Engineer: The target is an antibiotic biosynthesis monooxygenase from Pseudomonadota.

Target sequence: MFKPLIAAVTLALAGGARAQPVVLINPFEVSPGQEEVALRAWEQSAEFLAKQPGYRSTRLHRALLSNARFTFINVAEWDSMEAFEMATRAMQGERREPPPEGVKSNPALYQVIRN

Starting minibinder: NNNSYYNKPMPKEFLFNVINSMKTGVEALLEILKDEKGSKLYKQLKKLEKALDKAEKKLDKVDEDDDEKKQKIFKILRKLYAALEKVADAVEAQ

Modelled complex:
């Protein structure tokens, strides 16, 4: 009897403020010479997003080989898809600058399915 | 492809999904605290529950193309989500 009730509450909590965490993976294609422009643009977005509800962490990765298609890959953790979607829409409302030329991002949400 | 990631639409369906996600979280936390109905955290959750119900009723009356009213509701939901997050953290710390 207690196990089904506890499981239902745990699942509902995971669906609310503590829903299943999601991973944002955002690879960047960066034209030669535009690396510092890309980093500055990323830092502005990261500063805003780090203050939003549901934010957990982010780690920006640099390619080890200069011919890699994606110069940078950002990996961020969010409490839920809804938290991420709220944060990005809030950022859209505050942002007036166009994306930098020579920097193309390809963000999407993922979950761990294998360890 | 310039800025398409940052120009996301805000349909009412998205705002309802946010409300429902928070309601589920509030209900789960109220169940955890069911033997502590006099507690500060329980009372805070009941206030959040009422605010979510109010936001839902307001949203139901908003026209799909009324971006200004959708943005006002969105700002309210962001505040409610932050408040719910703090209560969830406090419950976990117990």
């Amino acid at each position: 009897m207690f196990k089904p009730l506890i499981a239902a509450v745990t699942l509902a909590l995971a669906g609310g403020a503590r829903a299943q965490p999601v991973v944002l993976i955002n690879p960047f294609e960066v034209s030669p010479g535009q690396e510092e422009v890309a980093l500055r643009a990323w830092e502005q977005s990261a500063e805003f997003l780090a203050k939003q509800p549901g934010y957990r962490s982010t780690r920006l990765h640099r390619a080890l080989l200069s011919n890699a298609r994606f110069t940078f890959i950002n990996v961020a953790e969010w409490d839920s898809m809804e938290a991420f979607e709220m944060a990005t829409r809030a950022m859209q409302g505050e942002r007036r600058e166009p994306p930098p030329e020579g920097v193309k991002s390809n963000p999407a949400l993922y979950q761990v399915i294998r360890n | 492809n310039n800025n398409s990631y940052y120009n996301k639409p805000m349909p009412k369906e998205f705002l309802f999904n946010v409300i429902n996600s928070m309601k589920t979280g509030v209900e789960a936390l109220l169940e955890i605290l069911k033997d502590e109905k006099g507690s500060k955290l329980y009372k805070q959750l009941k206030k959040l529950e009422k605010a979510l119900d109010k936001a839902e009723k307001k949203l139901d009356k908003v026209d799909e193309d009324d971006d200004e009213k959708k943005q006002k509701i969105f700002k309210i939901l962001r505040k409610l989500y932050a408040a719910l997050e703090k209560v969830a953290d406090a419950v976990e710390a117990q």

Analyst: The structures and binding effects discussed here are all computed predictions, not measurements.

Engineer: The first candidate is Gly25→Arg, in the binder's first helix, where the glycine only grazes target Gly16. What happens?

Analyst: It is expected to be a much stronger binder and becomes the running best. Arg25 packs against target Ala17 and Ala19 and hydrogen bonds to the Ala17 backbone. The pose shifts, bringing binder Ala28 onto Ala17 too, while binder Tyr6 leaves target Met91. The long side chain probably spans a gap that glycine leaves empty.

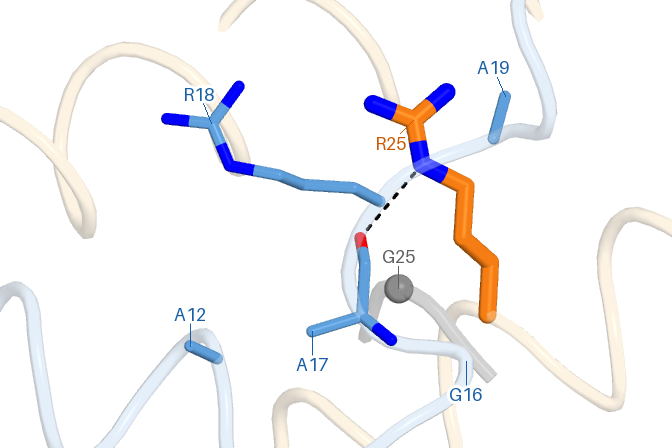
Gly25→Arg near target Gly16, Ala17 and Ala19, with the old side chain gray, the new one orange and target residues blue. Here and below, any dashes link polar atoms that lie close in one sampled model; a bond that most other predictions lack is treated as absent in the text.

Engineer: What about Tyr6→Phe, in the binder's N-terminal loop? The tyrosine now just brushes target Gln92.

Analyst: Predicted binding is about the same, so Tyr6 stays. Phe6 packs on target Met91, and binder Lys8 reaches target Thr88, but neither brings a net gain. The hydroxyl seems to matter little.

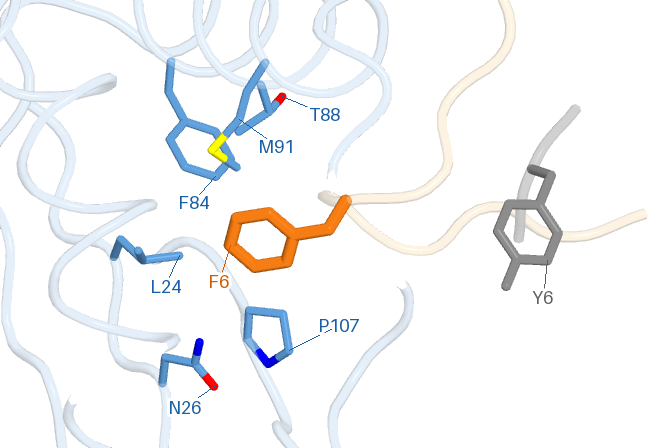
Tyr6→Phe near target Thr88 and Met91, with the old binder laid onto the new pose.

Engineer: Glu85, in the binder's third helix, hydrogen bonds to the backbone of target Gly54 and sits near the like charge of target Asp79. How does Glu85→Arg fare?

Analyst: It is no more likely to bind, by the model, and is not kept. Arg85 makes a salt bridge with Asp79, packs on Gly54 and hydrogen bonds to the target's Tyr55 backbone. That looks favorable, so the contacts don't explain the result.

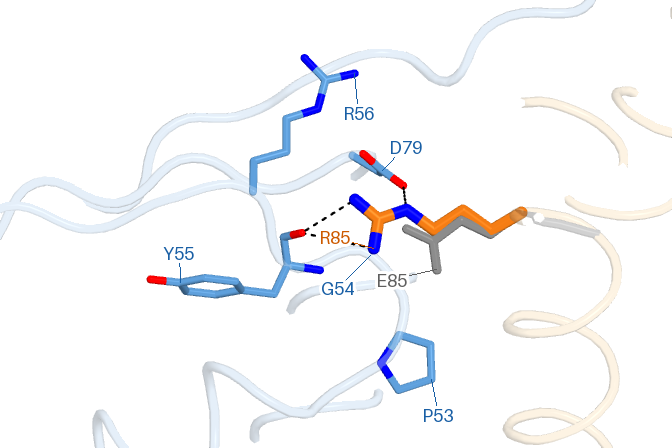
Glu85→Arg beside target Gly54, Tyr55 and Asp79.

Engineer: And Ala82→Met, in the same helix? The alanine rests on target Pro53.

Analyst: That is predicted to weaken binding, and Ala82 stays. Methionine touches the same proline and finds no other partner, so its bulk may be a burden where a methyl group suffices.

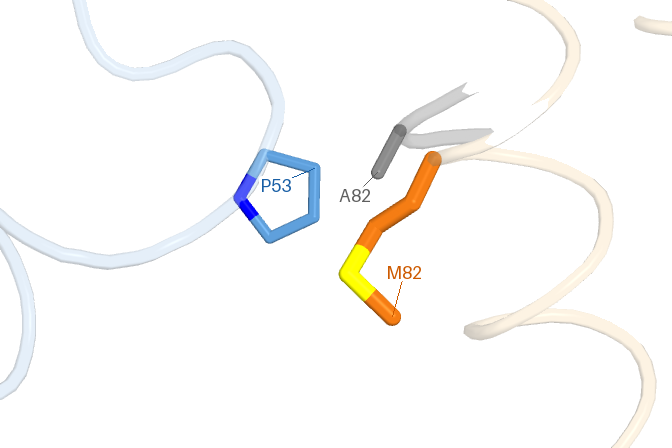
Ala82→Met beside target Pro53.

Engineer: Phe14, in the binder's first helix, packs on target Glu85, Met86 and Arg89. What does Phe14→Tyr do?

Analyst: The model makes it less likely to bind, so it is dropped. Tyr14 holds only Arg89, and the pose shifts. Binder Val18 and Ser21 leave target Glu82, and Val18 also leaves Met86, although new contacts form elsewhere, including a salt bridge from binder Asp89 to target Arg18. The polar hydroxyl probably fits poorly in this closely packed spot.

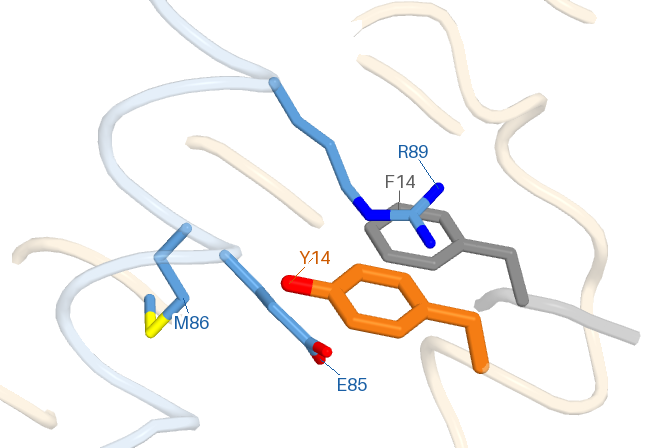
Phe14→Tyr with target Glu85, Met86 and Arg89.

Engineer: Further along that helix, Leu29 lies against target Ala17. What comes of Leu29→Asn?

Analyst: It is predicted to stabilize the complex and joins Arg25 in the running best. Asn29 still packs on Ala17 and also hydrogen bonds to its backbone, while Arg25 gives up that bond. Binder Lys8 gains contact with target Thr88. A short amide may suit an available backbone group better than leucine, whose side chain cannot hydrogen bond.

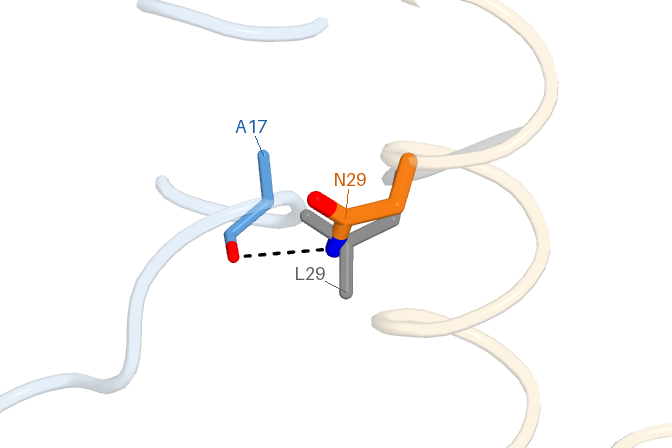
Leu29→Asn beside target Ala17.

Engineer: Near the binder's N-terminus, Asn3 hydrogen bonds to target Ser105. How about Asn3→Tyr?

Analyst: Expected binding hardly changes, and Asn3 remains. The ring packs on target Pro107 and Ala108 instead, apparently an even trade for the hydrogen bond.

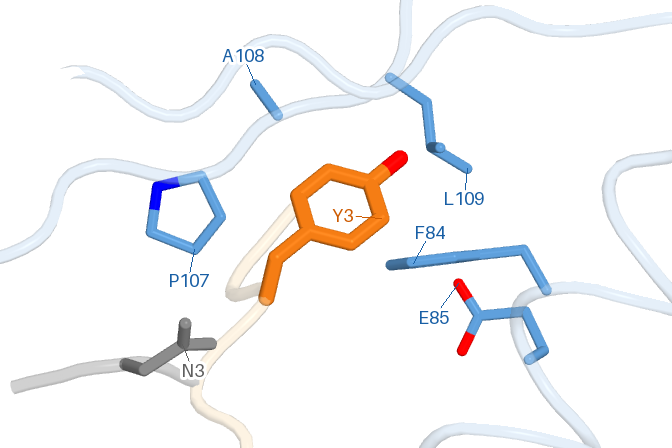
Asn3→Tyr near target Pro107 and Ala108, with the old binder laid onto the new pose.

Engineer: Now take Arg25→Leu/Lys34→Arg/Tyr81→Gln. Arg25 currently packs on target Ala19 and pairs with Asp79, and Lys34, in a loop, has no lasting contact. Tyr81, in the third helix, packs on target Pro53, Ala83 and Met86 and hydrogen bonds to Asp79 and Ser80.

Analyst: This candidate is expected to be a weaker binder and is set aside. Leu25 packs on target Arg18, Arg34 finds no steady partner, and Gln81 retains only Pro53 and Met86. Binder Asn29 also loses its bond to target Ala17. The missing polar contacts could be responsible, but no single mutation can be blamed.

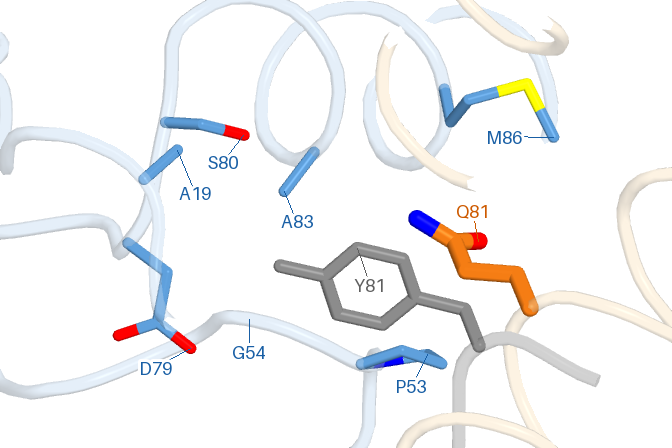
Tyr81→Gln among target Pro53, Asp79, Ser80, Ala83 and Met86.

Engineer: What about Glu27→Ala? That first-helix glutamate has no steady contact with the target.

Analyst: Predicted binding holds level, and the running best is unchanged. Alanine makes no steady contact either, so the position probably lies outside the interface.

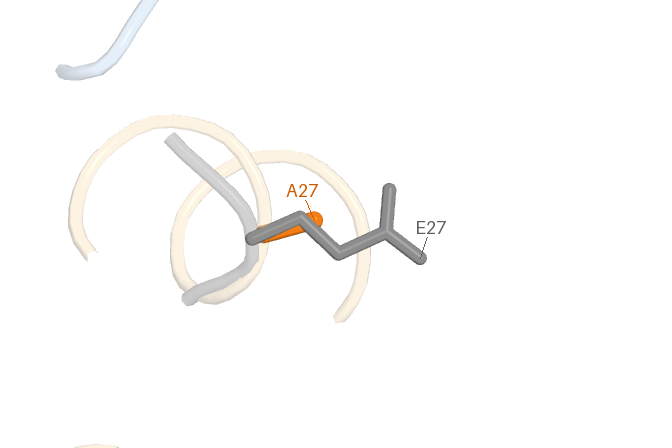
Glu27→Ala, with no target residue close enough to draw.

Engineer: Next is Tyr5→His/Ala28→Glu/Glu31→Asp. Tyr5, in the N-terminal loop, packs on target Phe84, Thr88 and Pro107. In the first helix, Ala28 touches target Leu11, Gly16 and Ala17, while Glu31 has no regular partner.

Analyst: Together they are predicted to destabilize the complex greatly, and none is kept. In a shifted pose, His5 touches target Pro99 instead, Glu28 keeps only Ala17, and Asp31 remains unpaired. Binder Asn7 loses its backbone bond with target Gln92, and Arg25 exchanges its salt bridge for a position near the like charge of target Arg18. Putting more polar groups on two largely nonpolar patches may be the cause, though their effects can't be separated.

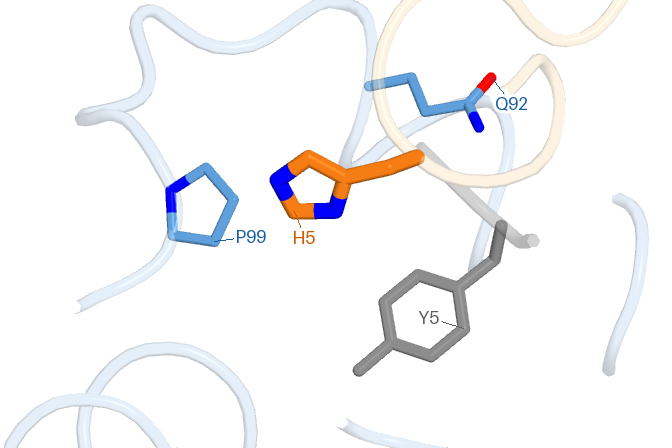
Tyr5→His near target Gln92 and Pro99, with the old binder laid onto the new pose.

Engineer: And Asn7→Asp/Ala28→Tyr/Lys34→Asp? Asn7, in the N-terminal loop, makes that backbone bond with target Gln92. Ala28 sits on target Leu11, Gly16 and Ala17, and Lys34 has no steady contact.

Analyst: It is far less likely to bind, by the model, and is discarded. Asp7 keeps the bond, Tyr28 touches Leu11 and Ala17 but not Gly16, and Asp34 stays unengaged. Binder Arg25 loses its salt bridge, Asn29 its hydrogen bond, and Val18 its contact with target Glu82. Both larger residues at position 28 lose Gly16, which suggests limited room, but each comes with other mutations.

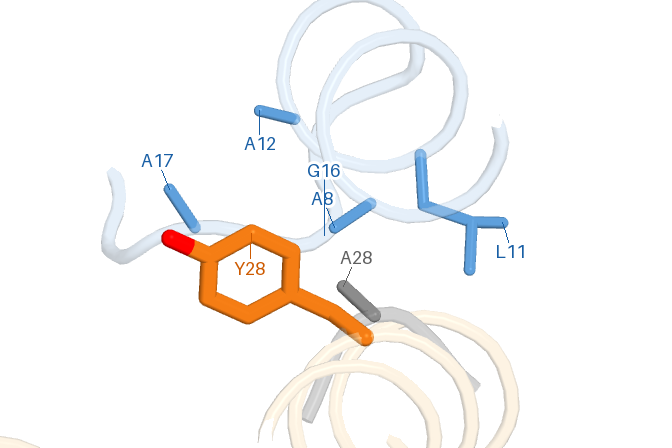
Ala28→Tyr near target Leu11, Gly16 and Ala17.

Engineer: In the binder's third helix, Arg78 hydrogen bonds to target Gln52 and packs on Ala90. What does Arg78→Met give?

Analyst: It is expected to bind about as well, so Arg78 stays. Met78 packs on target Met86 and Ala90, and that nonpolar contact plausibly offsets the lost hydrogen bond.

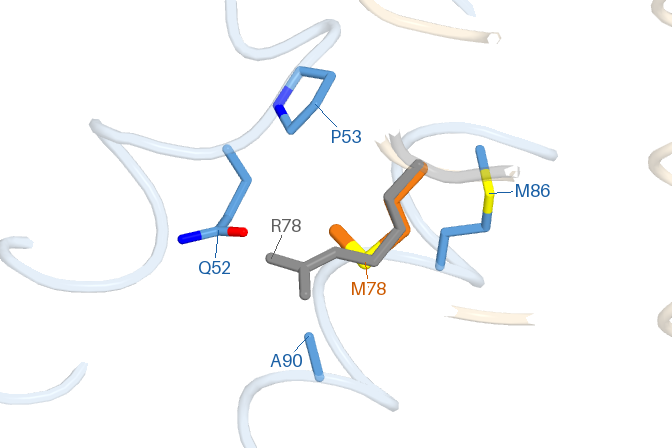
Arg78→Met with target Gln52, Met86 and Ala90.

Engineer: Back at Asn7 and its backbone bond with target Gln92, how does Asn7→Gly do?

Analyst: The prediction is for weaker binding, and Asn7 remains. Gly7 has no steady contact, and neighboring Lys8 loses both its salt bridge with target Glu85 and its packing on Thr88. Glycine's flexibility may loosen this stretch of loop.

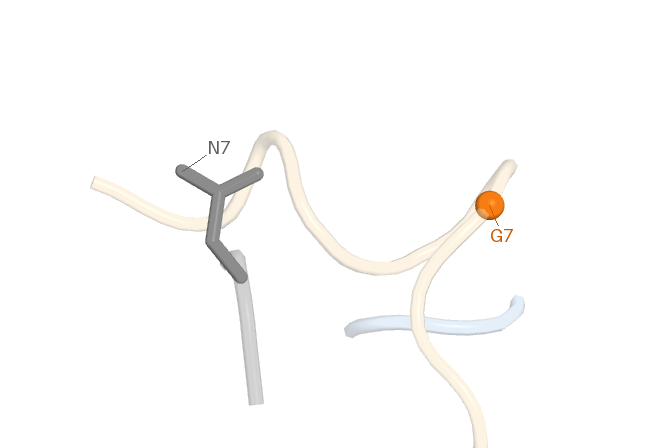
Asn7→Gly, with the old binder laid onto the new pose and no target residue close enough to draw.

Engineer: Consider Tyr5→Val/Phe74→Leu/Arg78→Met. Tyr5 packs on target Phe84, Thr88 and Pro107. Phe74, in the third helix, packs on target Met86, Arg89 and Ala90, and Arg78 touches Gln52 and Ala90.

Analyst: The combination is predicted to strengthen binding, and all three enter the running best. Val5 keeps Thr88 and Pro107, Leu74 keeps the phenylalanine's partners, and Met78 spans Gln52, Pro53, Met86 and Ala90. Binder Gln71 gains a hydrogen bond to the Arg89 backbone, and binder Lys75 a salt bridge with target Glu94. Binder Arg25 and Tyr81 lose their bonds to target Asp79, and Val18 leaves Glu82. Smaller side chains may let the third helix settle more closely. Met78 alone makes no predicted difference, so the credit goes to the set.

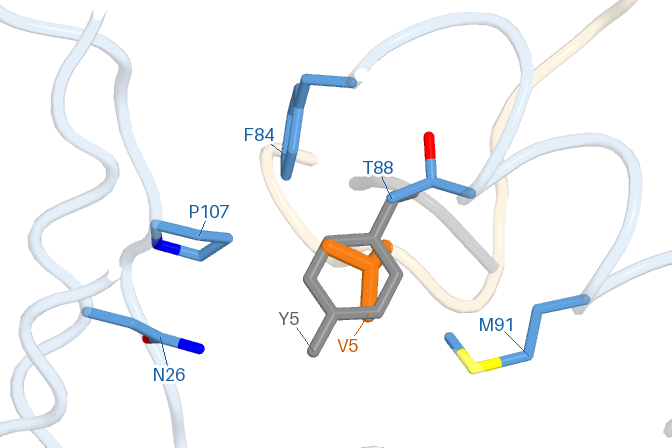
Tyr5→Val near target Phe84, Thr88 and Pro107.

Engineer: From there, what about Tyr6→Phe/Leu74→Phe/Leu77→Ile? Tyr6 now packs on target Pro99, Leu74 lies on target Met86, Arg89 and Ala90, and Leu77 only skims Met86.

Analyst: A weaker binder is expected, so the running best stands. Phe6 has no steady contact, while Phe74 and Ile77 touch what their predecessors did. Arg25 regains its salt bridge with target Asp79, but binder Val5, Asn7 and Lys8 lose contacts with target Pro107, Gln92 and Thr88, respectively. The loop's poorer hold may explain it, although Tyr6→Phe alone is neutral in the earlier design.

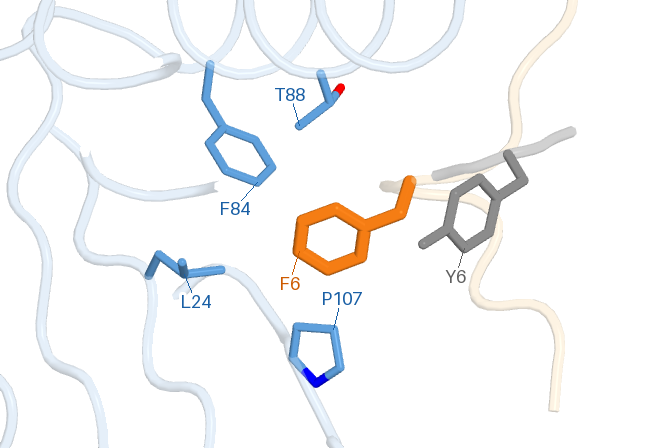
Tyr6→Phe near target Phe84, Thr88 and Pro107, with the old binder laid onto the new pose.

Engineer: How does Met10→Tyr/Gln71→Glu/Met78→Lys fare? Met10, in the N-terminal loop, packs on target Arg89, and Gln71 bonds to that residue's backbone. Met78 covers target Gln52, Pro53, Met86 and Ala90.

Analyst: It is predicted to weaken binding sharply and is not carried forward. Tyr10 still packs on Arg89, but Glu71 only grazes it and target Gly93. Lys78 hydrogen bonds to Gln52 and keeps Pro53 and Met86, losing Ala90. The pose shifts, and binder residues 5 to 7 lose contacts. Glutamate lacks glutamine's hydrogen bond donor, which may contribute, but none of these mutations is isolated.

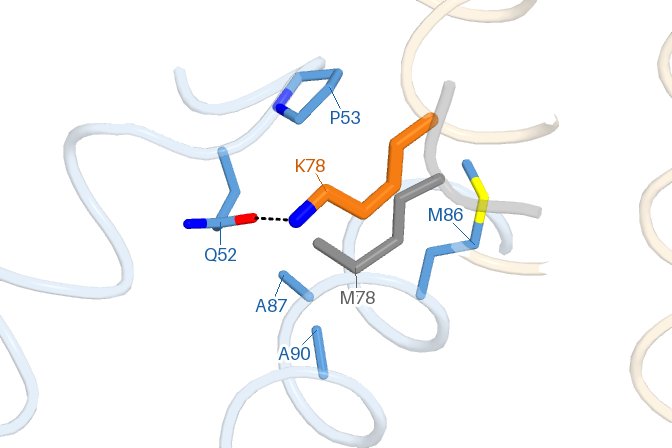
Met78→Lys among target Gln52, Pro53, Met86 and Ala90.

Engineer: Binder Arg25 now packs on target Ala19. What happens with Arg25→Asp?

Analyst: The model makes it much less likely to bind, and Arg25 stays. No reliable pose emerges, so new contacts can't be described. Aspartate lacks arginine's reach, and its charge may be unwelcome near target Asp79 and Glu82.

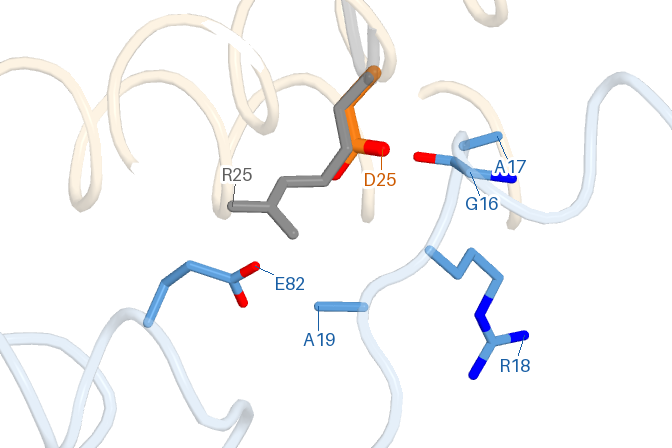
Arg25→Asp near target Ala17, Arg18, Ala19 and Glu82, with the variant laid onto the earlier design's pose.

Engineer: And Asn7→Tyr, where the asparagine still makes its backbone bond with target Gln92?

Analyst: Predicted binding is essentially unchanged, and Asn7 is retained. Tyr7 makes only glancing contact with Gln92, so that bond appears dispensable. This fits the idea that glycine's problem here is flexibility.

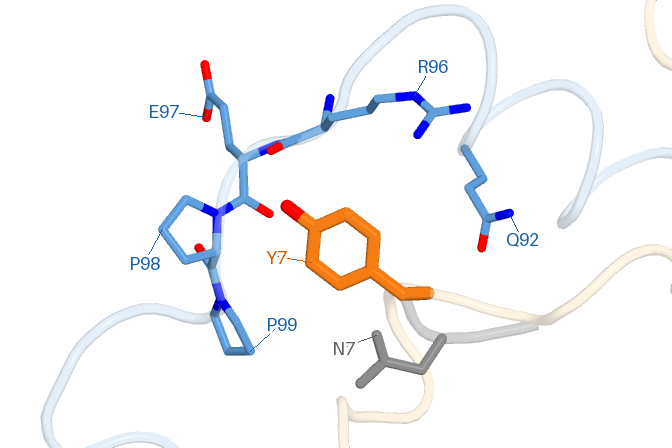
Asn7→Tyr near target Gln92, Glu97 and Pro99.

Engineer: Which design comes out best overall?

Analyst: The one carrying Tyr5→Val/Gly25→Arg/Leu29→Asn/Phe74→Leu/Arg78→Met. It is expected to be a much stronger binder than the start, and its interface is predicted with confidence.

Final sequence: NNNSVYNKPMPKEFLFNVINSMKTRVEANLEILKDEKGSKLYKQLKKLEKALDKAEKKLDKVDEDDDEKKQKILKILMKLYAALEKVADAVEAQ

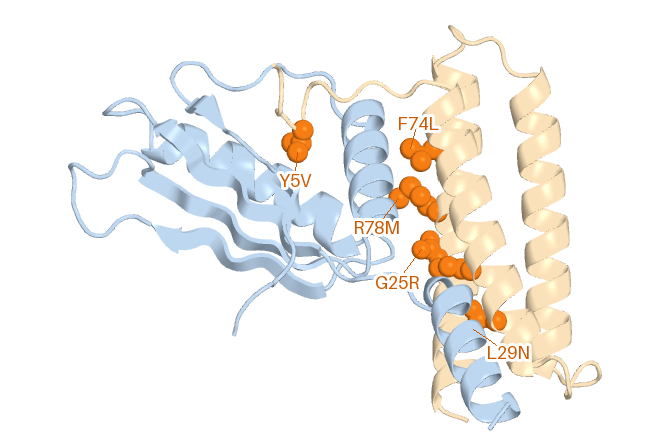
The whole final complex, with the target pale blue, the binder pale orange and the side chains that differ from the start as orange spheres.

Engineer: So what does this target want from a binder?

Analyst: The predictions favor mostly nonpolar packing around target Met86, Arg89, Ala90 and Pro53. Binder Phe14, Leu74, Met78 and Tyr81 supply it, with a small Ala82 alongside, while Gln71 and Lys75 add polar contacts. Against target residues 16 to 19, the predictions favor a long, positive side chain at binder position 25, an amide at 29 and, less certainly, a small residue at 28. The binder's N-terminal loop holds target Thr88, Arg89 and Pro107 through Val5, Lys8 and Met10.

They disfavor aspartate or glycine at binder position 25, tyrosine at 14, methionine at 82 and glycine at 7. An extra salt bridge, as with Glu85→Arg, does not by itself ensure stronger predicted binding.